# Designing a minibinder against a putative nickel-responsive regulator

The target is a putative nickel-responsive regulator from Halobacteria; the sequence shown may be one domain of it.

Target sequence: MGVVSISMPDELEERIDTFADEHGYTGRSEVVREAVRNLMGEFEDKRLEDRELMAVVTVLFDYETTTVEEKMMHLRHDHESIVASNFHSHVGDRYCMELFVLEGQLEDISAFVGKVRATKDTLSVDYSVLPVDDINMFT

Starting binder sequence: SHEEESRRYRKVVVVLSNMANPRVAEIKLEILAEALERRGRGDDEASREVRAALARARRRVRRRQ

Predicted structure:
């Protein structure tokens, strides 16, 4: 078993410790190991491999955070082969939501989602994905 | 083309409707419907499909309460 050091915001570190106590984990390391396995499992779903997929990704951020908006524009351009559409919306007085419609392979979609998740200063990122063949069965 | 785009939005509706949490689906469908309205697309087939899906999502949310 290896030992590694990971930098994270103080608030997140405190939340992990609180979560571990509340849910019966032995410590921070156990929580982190489980979270990493779950996240990696999302991108190893064999039902999605080698299939044409459609995904919808949403990003919530403060409208004053122009660096997020600029990053989303760059990510869209860098991944234009899978970005079928995108929509900007204002949520209340202070928030923006970027909604991306993606079409492509799992490898490309997961790379895009990973870069969106890695973007600093977002408030929320989520996505939903289905194989196009499964979608066609409902339409 | 408008036909190709309408087919894409029908697929988007399926993806959003397949979300486990109907409240999240409702919020995303509202945002999409509003975006289409702002683009002057409020009367086309894509907007109608999104609004129909939104109505269904709202009924699902109400049934949970």
């Amino acid at each position: 078993m290896g030992v590694v050091s990971i930098s994270m915001p103080d608030e997140l570190e405190e939340r992990i410790d609180t979560f571990a106590d509340e849910h019966g984990y032995t410590g921070r390391s156990e929580v982190v190991r489980e979270a990493v396995r779950n996240l990696m499992g999302e991108f190893e779903d064999k039902r999605l491999e080698d299939r044409e997929l459609m995904a919808v990704v949403t990003v919530l951020f403060d409208y004053e955070t122009t660096t997020v908006e600029e990053k989303m524009m760059h990510l869209r351009h860098d991944h234009e082969s899978i970005v079928a559409s995108n929509f900007h919306s204002h949520v209340g007085d202070r928030y923006c939501m970027e909604l991306f419609v993606l079409e492509g392979q799992l490898e490309d979609i997961s790379a895009f989602v990973g870069k969106v998740r890695a973007t600093k200063d977002t408030l929320s990122v989520d996505y939903s994905v289905l194989p196009v063949d499964d979608i066609n069965m409902f339409t | 083309s408008h036909e190709e785009e309408s087919r894409r939005y029908r697929k988007v509706v399926v993806v959003l409707s397949n979300m486990a949490n109907p409240r999240v689906a409702e919020i995303k469908l509202e945002i999409l419907a509003e975006a289409l309205e702002r683009r002057g697309r409020g009367d086309d087939e894509a907007s109608r499909e999104v609004r129909a899906a939104l109505a269904r999502a709202r009924r699902r949310v109400r049934r949970r309460q």

Every structure and every change in binding described here was computed, not measured: each verdict reflects how favorably a structure prediction model rated that variant's interface.

## 1. Leu16Phe and Asn18Ile

Introduced into this binder, the paired swaps Leu16Phe (helix 1) and Asn18Ile (the loop after it) were a predicted setback for binding. The starting design had no reliably predicted placement on the target, and this mutant had none either. With no dependable contacts before or after, the structures cannot say why the larger aromatic ring and the greasier loop residue rated worse. The starting design remained the running best.

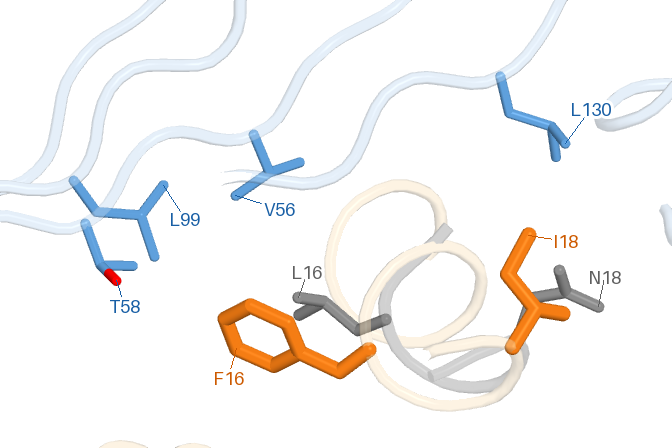
The swaps Leu16Phe and Asn18Ile, with the old side chains gray, the new ones orange and the target's Val56, Thr58, Leu99 and Leu130 blue. These views use one predicted model apiece and draw its polar contacts as dashes; the text goes by what most predictions agree on, which may be fewer bonds.

## 2. Ala35Gly

Flagging Ala35Gly, a single swap in helix 2: probably much tighter than the running best. Ala35 had no dependable contact in the starting model. In the mutant, Gly35 lay lightly against the target's Phe87, and the binder as a whole now had a predicted place to sit. The swap removes only a methyl group, so a likely reason is that the smaller residue leaves more room beside that bulky ring. Gly35 was carried forward in the new running best.

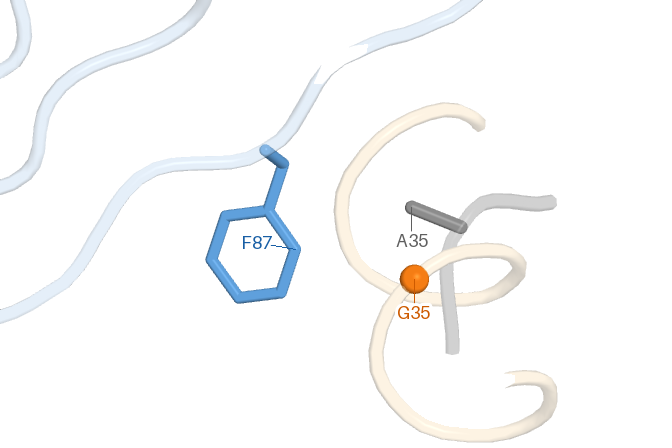
The swap Ala35Gly beside the target's Phe87.

## 3. Arg8Lys and Arg38Gln

Against the running best, the pair Arg8Lys (helix 1) and Arg38Gln (helix 2) likely lost on binding, and by a wide margin. Arg8 had packed against the target's Ala84 and Val101 and formed a salt bridge with its Glu103. Lys8 kept the positive charge but made only glancing contact with Met54, Ala84 and Glu103. At position 38, both the old and new side chains met the target's His88 only lightly. Elsewhere the binder's Ile27 gained packing on Met97, and its Glu34 a hydrogen bond to Ser89, without rescuing the prediction. The weakened salt bridge may have contributed, but the swaps were not separated. Neither was kept.

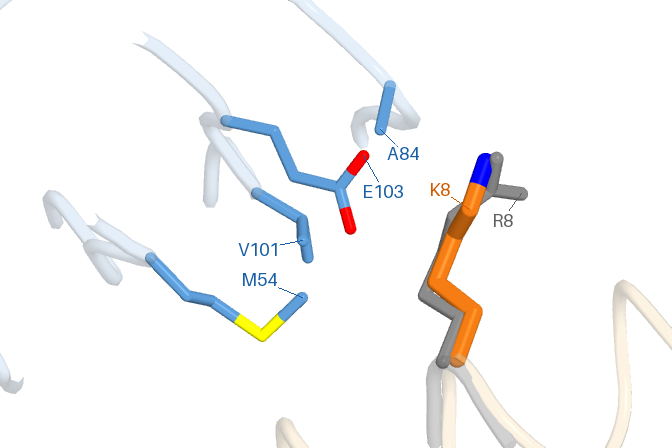
The swap Arg8Lys near the target's Met54, Ala84, Val101 and Glu103.

## 4. Lys11Leu and Leu16Phe

Predicted affinity for the target following Lys11Leu and Leu16Phe, both in helix 1, decreased sharply with the running best as reference. Lys11 had packed along the target's Met54, Val132 and Ile135, and Leu16 against its Val56. Once both were replaced, the model no longer placed the binder dependably, so there are no new contacts to compare. Phenylalanine may be too large for the space leucine filled, though the change at position 11 could equally be responsible. The running best stood.

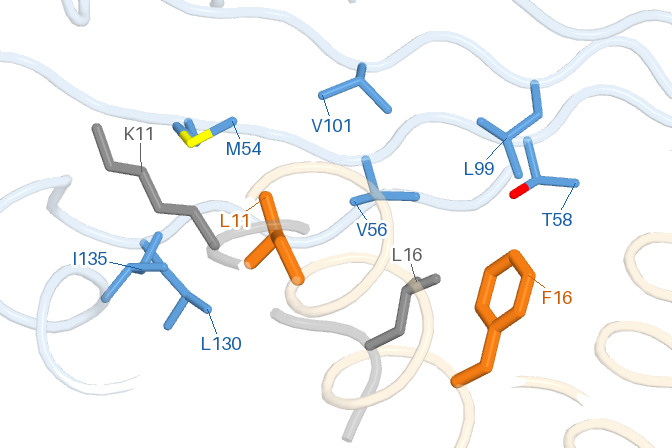
The swaps Lys11Leu and Leu16Phe near the target's Met54, Val56, Thr58, Leu99, Val101, Leu130 and Ile135.

## 5. Lys11Met and Val15Ser

It seems that the Lys11Met and Val15Ser mutant would bind the target far less strongly than the running best. Both positions are in helix 1. Lys11 had the contacts just described, while Val15 packed against the target's Met54, Ser128, Leu130 and Ile135. The mutant had no dependable placement. Serine is smaller and more polar than valine, so it probably suits this largely greasy patch poorly; how much Lys11Met added is unknown. Both swaps were dropped.

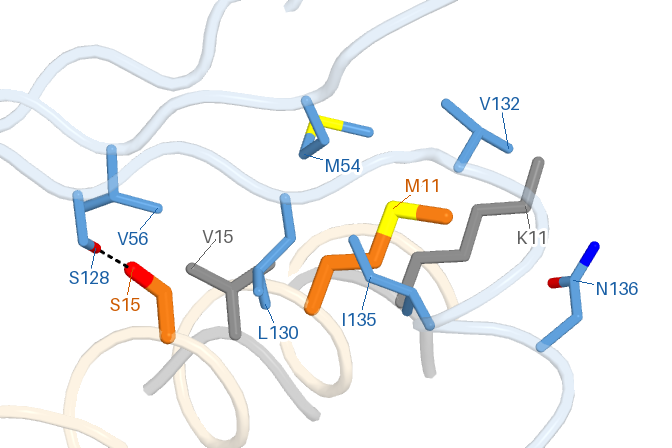
The swaps Lys11Met and Val15Ser near the target's Met54, Val56, Ser128, Leu130, Val132, Ile135 and Asn136.

## 6. Leu32Tyr and Arg39Leu

Introduced into this binder, Leu32Tyr and Arg39Leu, both in helix 2, were a large predicted setback for binding. Leu32 had packed on the target's Phe87. Arg39 had packed on the same ring while also hydrogen bonding to Ser85 and to the backbone of Asn86. The mutant lost its dependable placement. Leucine can still offer a greasy surface to Phe87 but cannot make side-chain hydrogen bonds, a plausible part of the loss. The effect of tyrosine at position 32 was not isolated. The running best was unchanged.

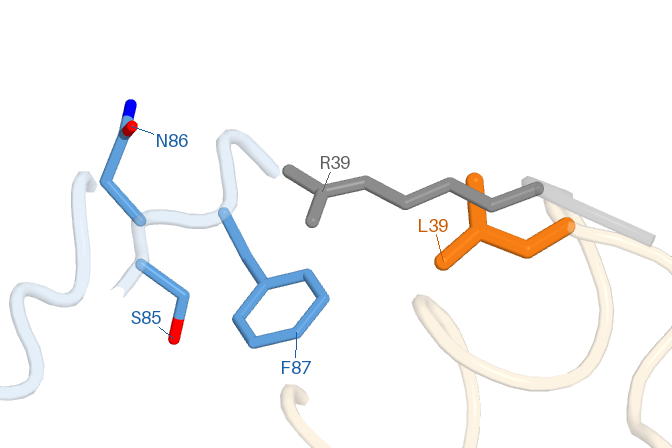
The swap Arg39Leu near the target's Ser85, Asn86 and Phe87.

## 7. Arg8Glu

Flagging Arg8Glu, made alone in helix 1: probably much looser than the running best. Arg8 had paired its positive charge with the target's Glu103 and packed on Ala84 and Val101. Glutamate reverses that charge, setting negative against negative, and the model no longer placed the binder dependably. Since nothing else changed, this prediction can be assigned to position 8 itself, and charge repulsion is the likely reason. Arg8 stayed.

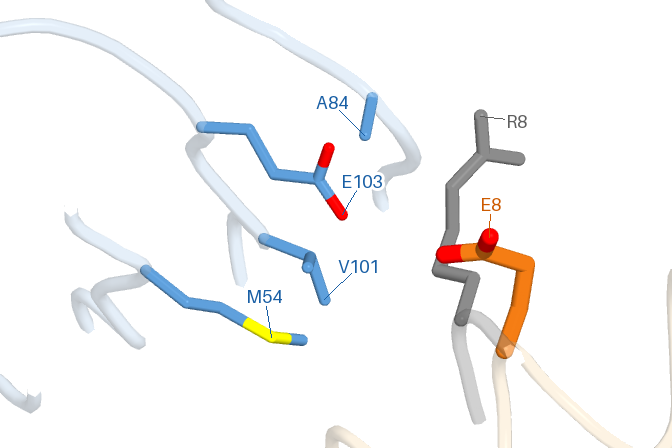
The swap Arg8Glu near the target's Met54, Ala84, Val101 and Glu103.

## 8. Met19Arg and Ile31Val

Against the running best, Met19Arg (in the loop) and Ile31Val (helix 2) likely won on binding. Met19 had touched the target's Ser128 only lightly, and Arg19 made no lasting contact. Ile31 had packed on Ser89, Met97 and Leu99; the shorter Val31 kept only Ser89. The gains came elsewhere: the binder's Arg10 now packed on Thr139, and its Val15 on Ala55 and Val56, although Arg8 lost its packing on Ala84. The direct contacts do not explain the improvement, and neither swap can claim it alone. Arg19 and Val31 both joined Gly35 in the new running best.

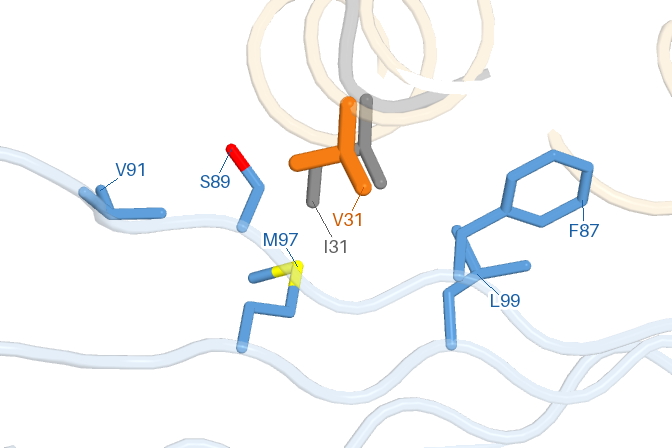
The swap Ile31Val near the target's Phe87, Ser89, Val91, Met97 and Leu99.

## 9. Lys11Ile and Val15Ile

Predicted affinity for the target following Lys11Ile and Val15Ile, both in helix 1, decreased relative to the running best. Ile11 packed on the target's Met54, Leu130, Val132 and Ile135, a greasier set than Lys11 had reached, but the lysine's hydrogen bond to Asn136 was gone. Ile15 kept Val56, Ser128 and Leu130 while losing Met54, Ala55, Ile135 and the hydrogen bond from the binder's own backbone to Ser128. Nearby, Tyr9 lost its packing on Phe87. Extra greasy surface probably did not repay the lost polar contacts. Lys11 and Val15 were retained.

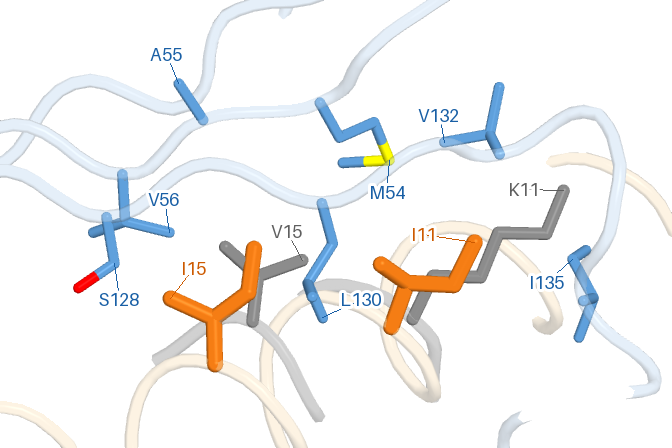
The swaps Lys11Ile and Val15Ile near the target's Met54, Ala55, Val56, Ser128, Leu130, Val132 and Ile135.

## 10. Glu34Met and Arg38Leu

It seems that the mutant with Glu34Met and Arg38Leu, both in helix 2, would bind the target far less strongly than the running best. Glu34 had hydrogen bonded to the target's Ser89, and Arg38 to the backbone of His88. Methionine and leucine cannot replace those side-chain hydrogen bonds, which probably explains part of the loss. The new model had no dependable placement, and the two effects remain entangled. Neither swap was kept.

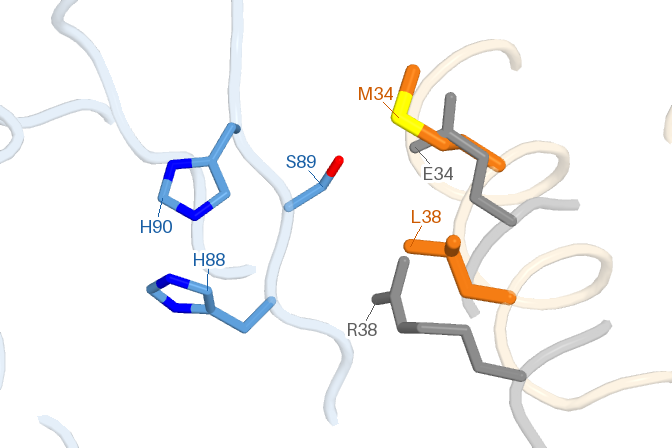
The swaps Glu34Met and Arg38Leu near the target's His88, Ser89 and His90.

## 11. Asn18Asp and Arg39His

Introduced into this binder, Asn18Asp (in the loop) and Arg39His (helix 2) were a large predicted setback for binding. Asn18 had packed on the target's Leu130; Asp18 made no lasting contact. His39 still packed on Phe87 but lost arginine's hydrogen bond to the backbone of Asn86. Arg8 regained Ala84 and Val31 regained Leu99, yet Arg10 lost Thr139, and Val15 lost both Ala55 and its backbone hydrogen bond to Ser128. Aspartate's charge may sit poorly beside greasy Leu130, but the pair does not show which swap mattered more. The running best held.

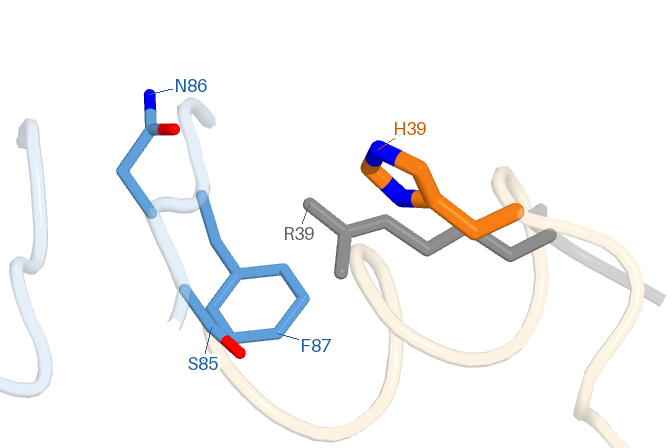
The swap Arg39His near the target's Ser85, Asn86 and Phe87.

## 12. Arg8Lys and Leu16Tyr

Flagging Arg8Lys with Leu16Tyr, both in helix 1: probably much looser than the running best. Arg8 still held its salt bridge with the target's Glu103, and Leu16 lightly touched Val56. The mutant lost its dependable placement. Lysine preserves the charge, so charge alone does not account for the result; tyrosine's greater bulk at position 16 may have contributed. Arg8 and Leu16 remained.

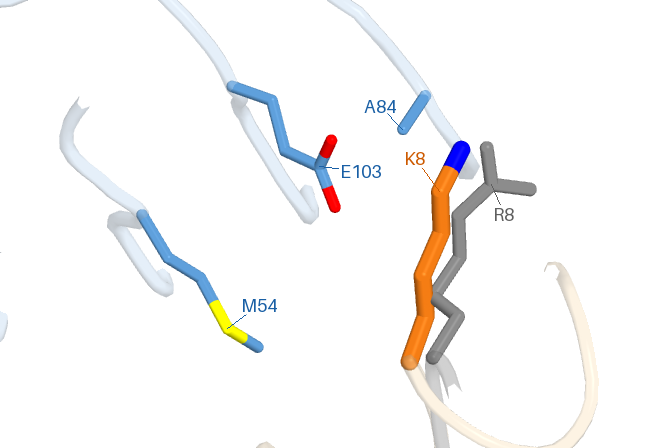
The swap Arg8Lys near the target's Met54, Ala84 and Glu103.

## 13. Ile27Pro and Glu30Arg

Against the running best, Ile27Pro and Glu30Arg, both in helix 2, likely won on binding. Ile27 had packed on the target's Val91 and Met97, whereas Pro27 only grazed Met97. Glu30 had made no lasting contact, but Arg30 hydrogen bonded to the backbone of His90. Arg8 also regained its packing on Ala84, while Arg10 lost Thr139 and Val15 lost Ala55 and its backbone hydrogen bond to Ser128. The new arginine contact is a plausible source of the gain, though proline's share is unknown. Both swaps were carried forward, alongside Gly35, Arg19 and Val31.

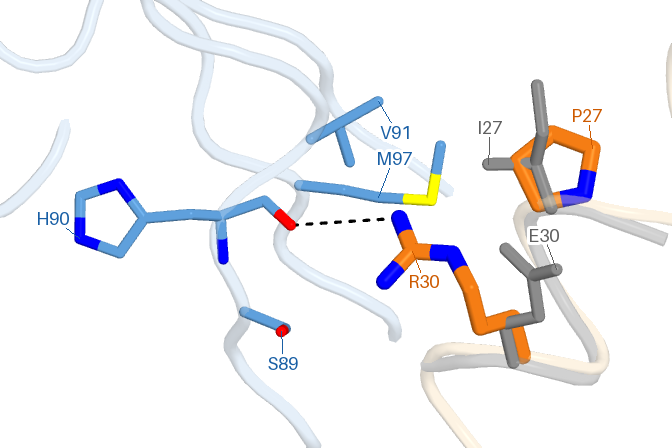
The swaps Ile27Pro and Glu30Arg near the target's Ser89, His90, Val91 and Met97.

## 14. Lys11Ala and Lys28Gln

Predicted affinity for the target following Lys11Ala (helix 1) and Lys28Gln (helix 2) decreased relative to the running best. Ala11 still packed on the target's Met54 and Ile135. Lys28 had packed on Thr58 and Met97 and formed a salt bridge with Asp126; Gln28 kept Thr58 and hydrogen bonded to both Thr58 and Asp126, but lost Met97. Arg19 picked up a salt bridge with Asp126 and a hydrogen bond to Ser128, while Val12 lost Met54. Neutral glutamine cannot supply lysine's charge, a possible reason for the drop. Both lysines stayed.

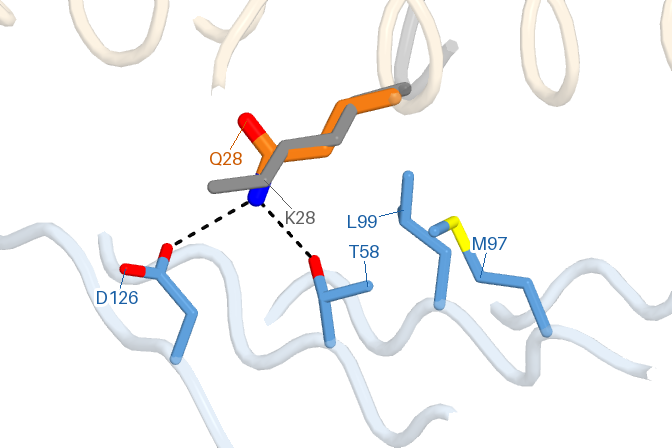
The swap Lys28Gln near the target's Thr58, Met97, Leu99 and Asp126.

## 15. Glu4Arg and Glu45Pro

It seems that the mutant with Glu4Arg (helix 1) and Glu45Pro (helix 3) would bind the target about as strongly as the running best. Neither glutamate had made lasting contact with the target, and neither replacement did. That probably explains why even a reversed charge and a proline made so little difference. With no gain, neither swap was carried forward.

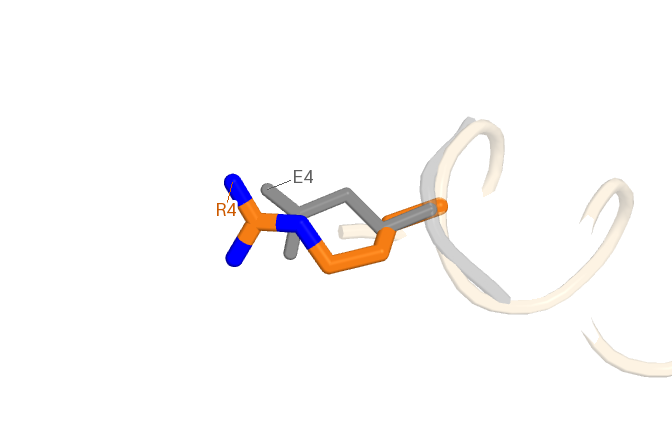
The swap Glu4Arg, with no target residue close enough to be drawn.

## 16. Tyr9Phe and Lys28Gln

Introduced into this binder, Tyr9Phe (helix 1) and Lys28Gln (helix 2) were a predicted setback for binding. Tyr9 had packed on the target's Phe87 and hydrogen bonded to Ser85. Phe9 packed on both residues but, lacking the hydroxyl, lost the hydrogen bond. Gln28 behaved as it had beside Lys11Ala, trading the salt bridge with Asp126 for hydrogen bonds, and Arg19 again reached Asp126 and Ser128. Either loss could have contributed. The running best was unchanged.

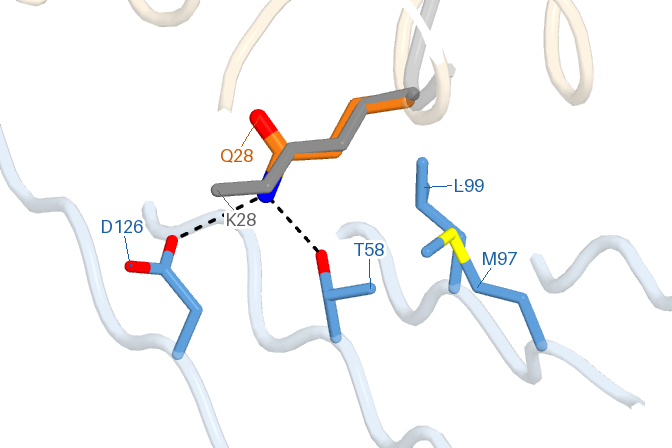
The swap Lys28Gln in the Tyr9Phe background, near the target's Thr58, Met97, Leu99 and Asp126.

## 17. Gly35Gln and Leu36Met

Flagging Gly35Gln with Leu36Met, neighbors in helix 2: probably much looser than the running best. Gln35 gained packing on the target's Phe87 and a hydrogen bond to the backbone of His88. Meanwhile, Met36 lost leucine's packing on Phe87, Arg38 lost its own bond to the His88 backbone, Tyr9 lost Ser85 and Val12 lost Met54. The larger glutamine may have crowded out contacts made by its neighbors, though Leu36Met clouds the reading. Gly35 and Leu36 stayed.

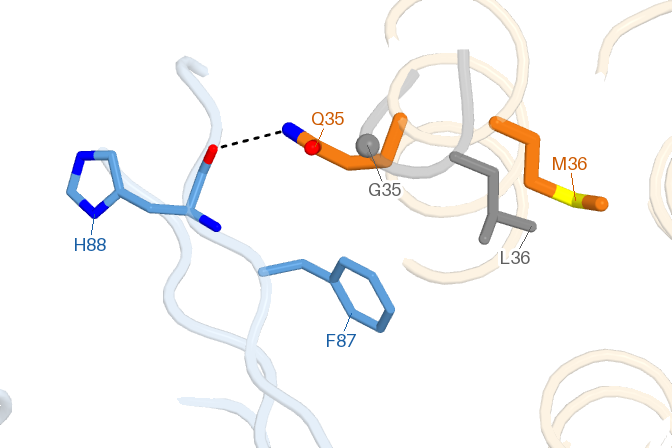
The swaps Gly35Gln and Leu36Met near the target's Phe87 and His88.

## 18. Lys28Asn and Arg39Ile

Against the running best, Lys28Asn and Arg39Ile, both in helix 2, likely lost on binding by a wide margin. Asn28 packed on and hydrogen bonded to the target's Thr58 but gave up Met97 and the salt bridge with Asp126. Ile39 only brushed Phe87, without arginine's hydrogen bonds to Ser85 and the backbone of Asn86. Leu36 also lost Phe87, while Arg19 gained Ser128 and Val31 gained Leu99. Two polar anchors were weakened together, a likely reason for the drop, but their shares cannot be divided. Neither swap was kept.

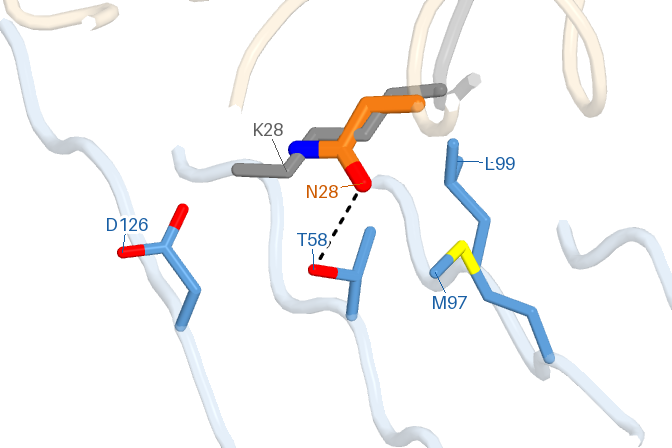
The swap Lys28Asn near the target's Thr58, Met97, Leu99 and Asp126.

## 19. Lys28Ile

Predicted affinity for the target following Lys28Ile, made alone in helix 2, decreased sharply with the running best as reference. Ile28 kept its packing on the target's Thr58 but lost Met97 and the salt bridge with Asp126. The binder also shifted in the model: Arg8 lost Glu103, Tyr9 lost Ser85, and Val12 exchanged Met54 for Val56. Arg19 gained a hydrogen bond to the backbone of Val129 but came close to the target's like-charged Arg47. Isoleucine cannot answer Asp126's negative charge, which is the likely reason for the loss. Lys28 stayed.

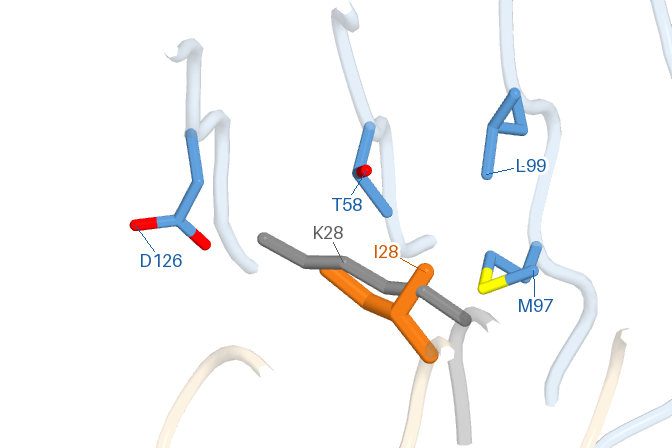
The swap Lys28Ile near the target's Thr58, Met97, Leu99 and Asp126.

## The best design

The overall best was the mutant that introduced Ile27Pro and Glu30Arg, which also carried Ala35Gly, Met19Arg and Ile31Val. It was predicted to bind far better than the starting design.

Final binder sequence: SHEEESRRYRKVVVVLSNRANPRVAEPKLRVLAEGLERRGRGDDEASREVRAALARARRRVRRRQ

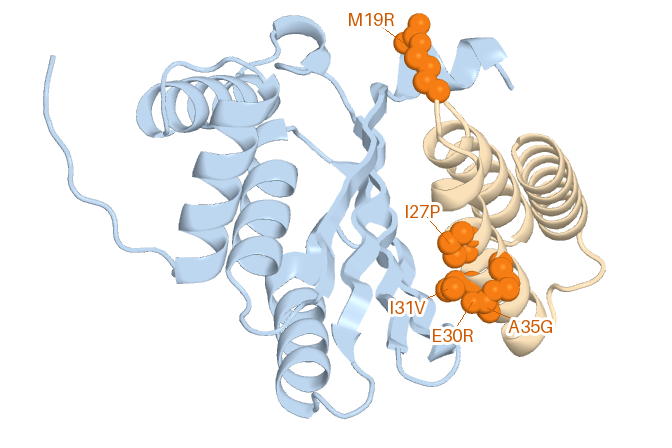
The whole predicted complex, with the target pale blue, the binder pale orange and the side chains that differ from the start shown as orange spheres.

## What this target wants from a binder

The predictions favor positive charge where the target is negative. Arg8 faces Glu103 and Lys28 faces Asp126; reversing the first or neutralizing the second with isoleucine was costly even as a single swap. Lysine at position 8 also fared badly, though always with a partner swap.

Around the target's Phe87, they favor a small residue at position 35, with leucines at 32 and 36 and Tyr9 packing on the ring. Arg39 combines that packing with hydrogen bonds, and leucine, histidine and isoleucine all fared much worse there, each in a pair. Glu34, Arg38 and Arg30 add side-chain hydrogen bonds along the neighboring stretch from His88 to His90.

Helix 1 needs a greasy face of moderate size: Val15 and Leu16 did better than the serine, isoleucine or larger aromatics tried there. Lys11 outperformed four uncharged replacements, but always in paired tests, so its own value is less certain.

What to avoid, on these predictions, is exchanging a charged or hydrogen-bonding side chain for a merely greasy one, or adding bulk at position 35. Positions 4 and 45, away from the target, appear tolerant and offer little to gain.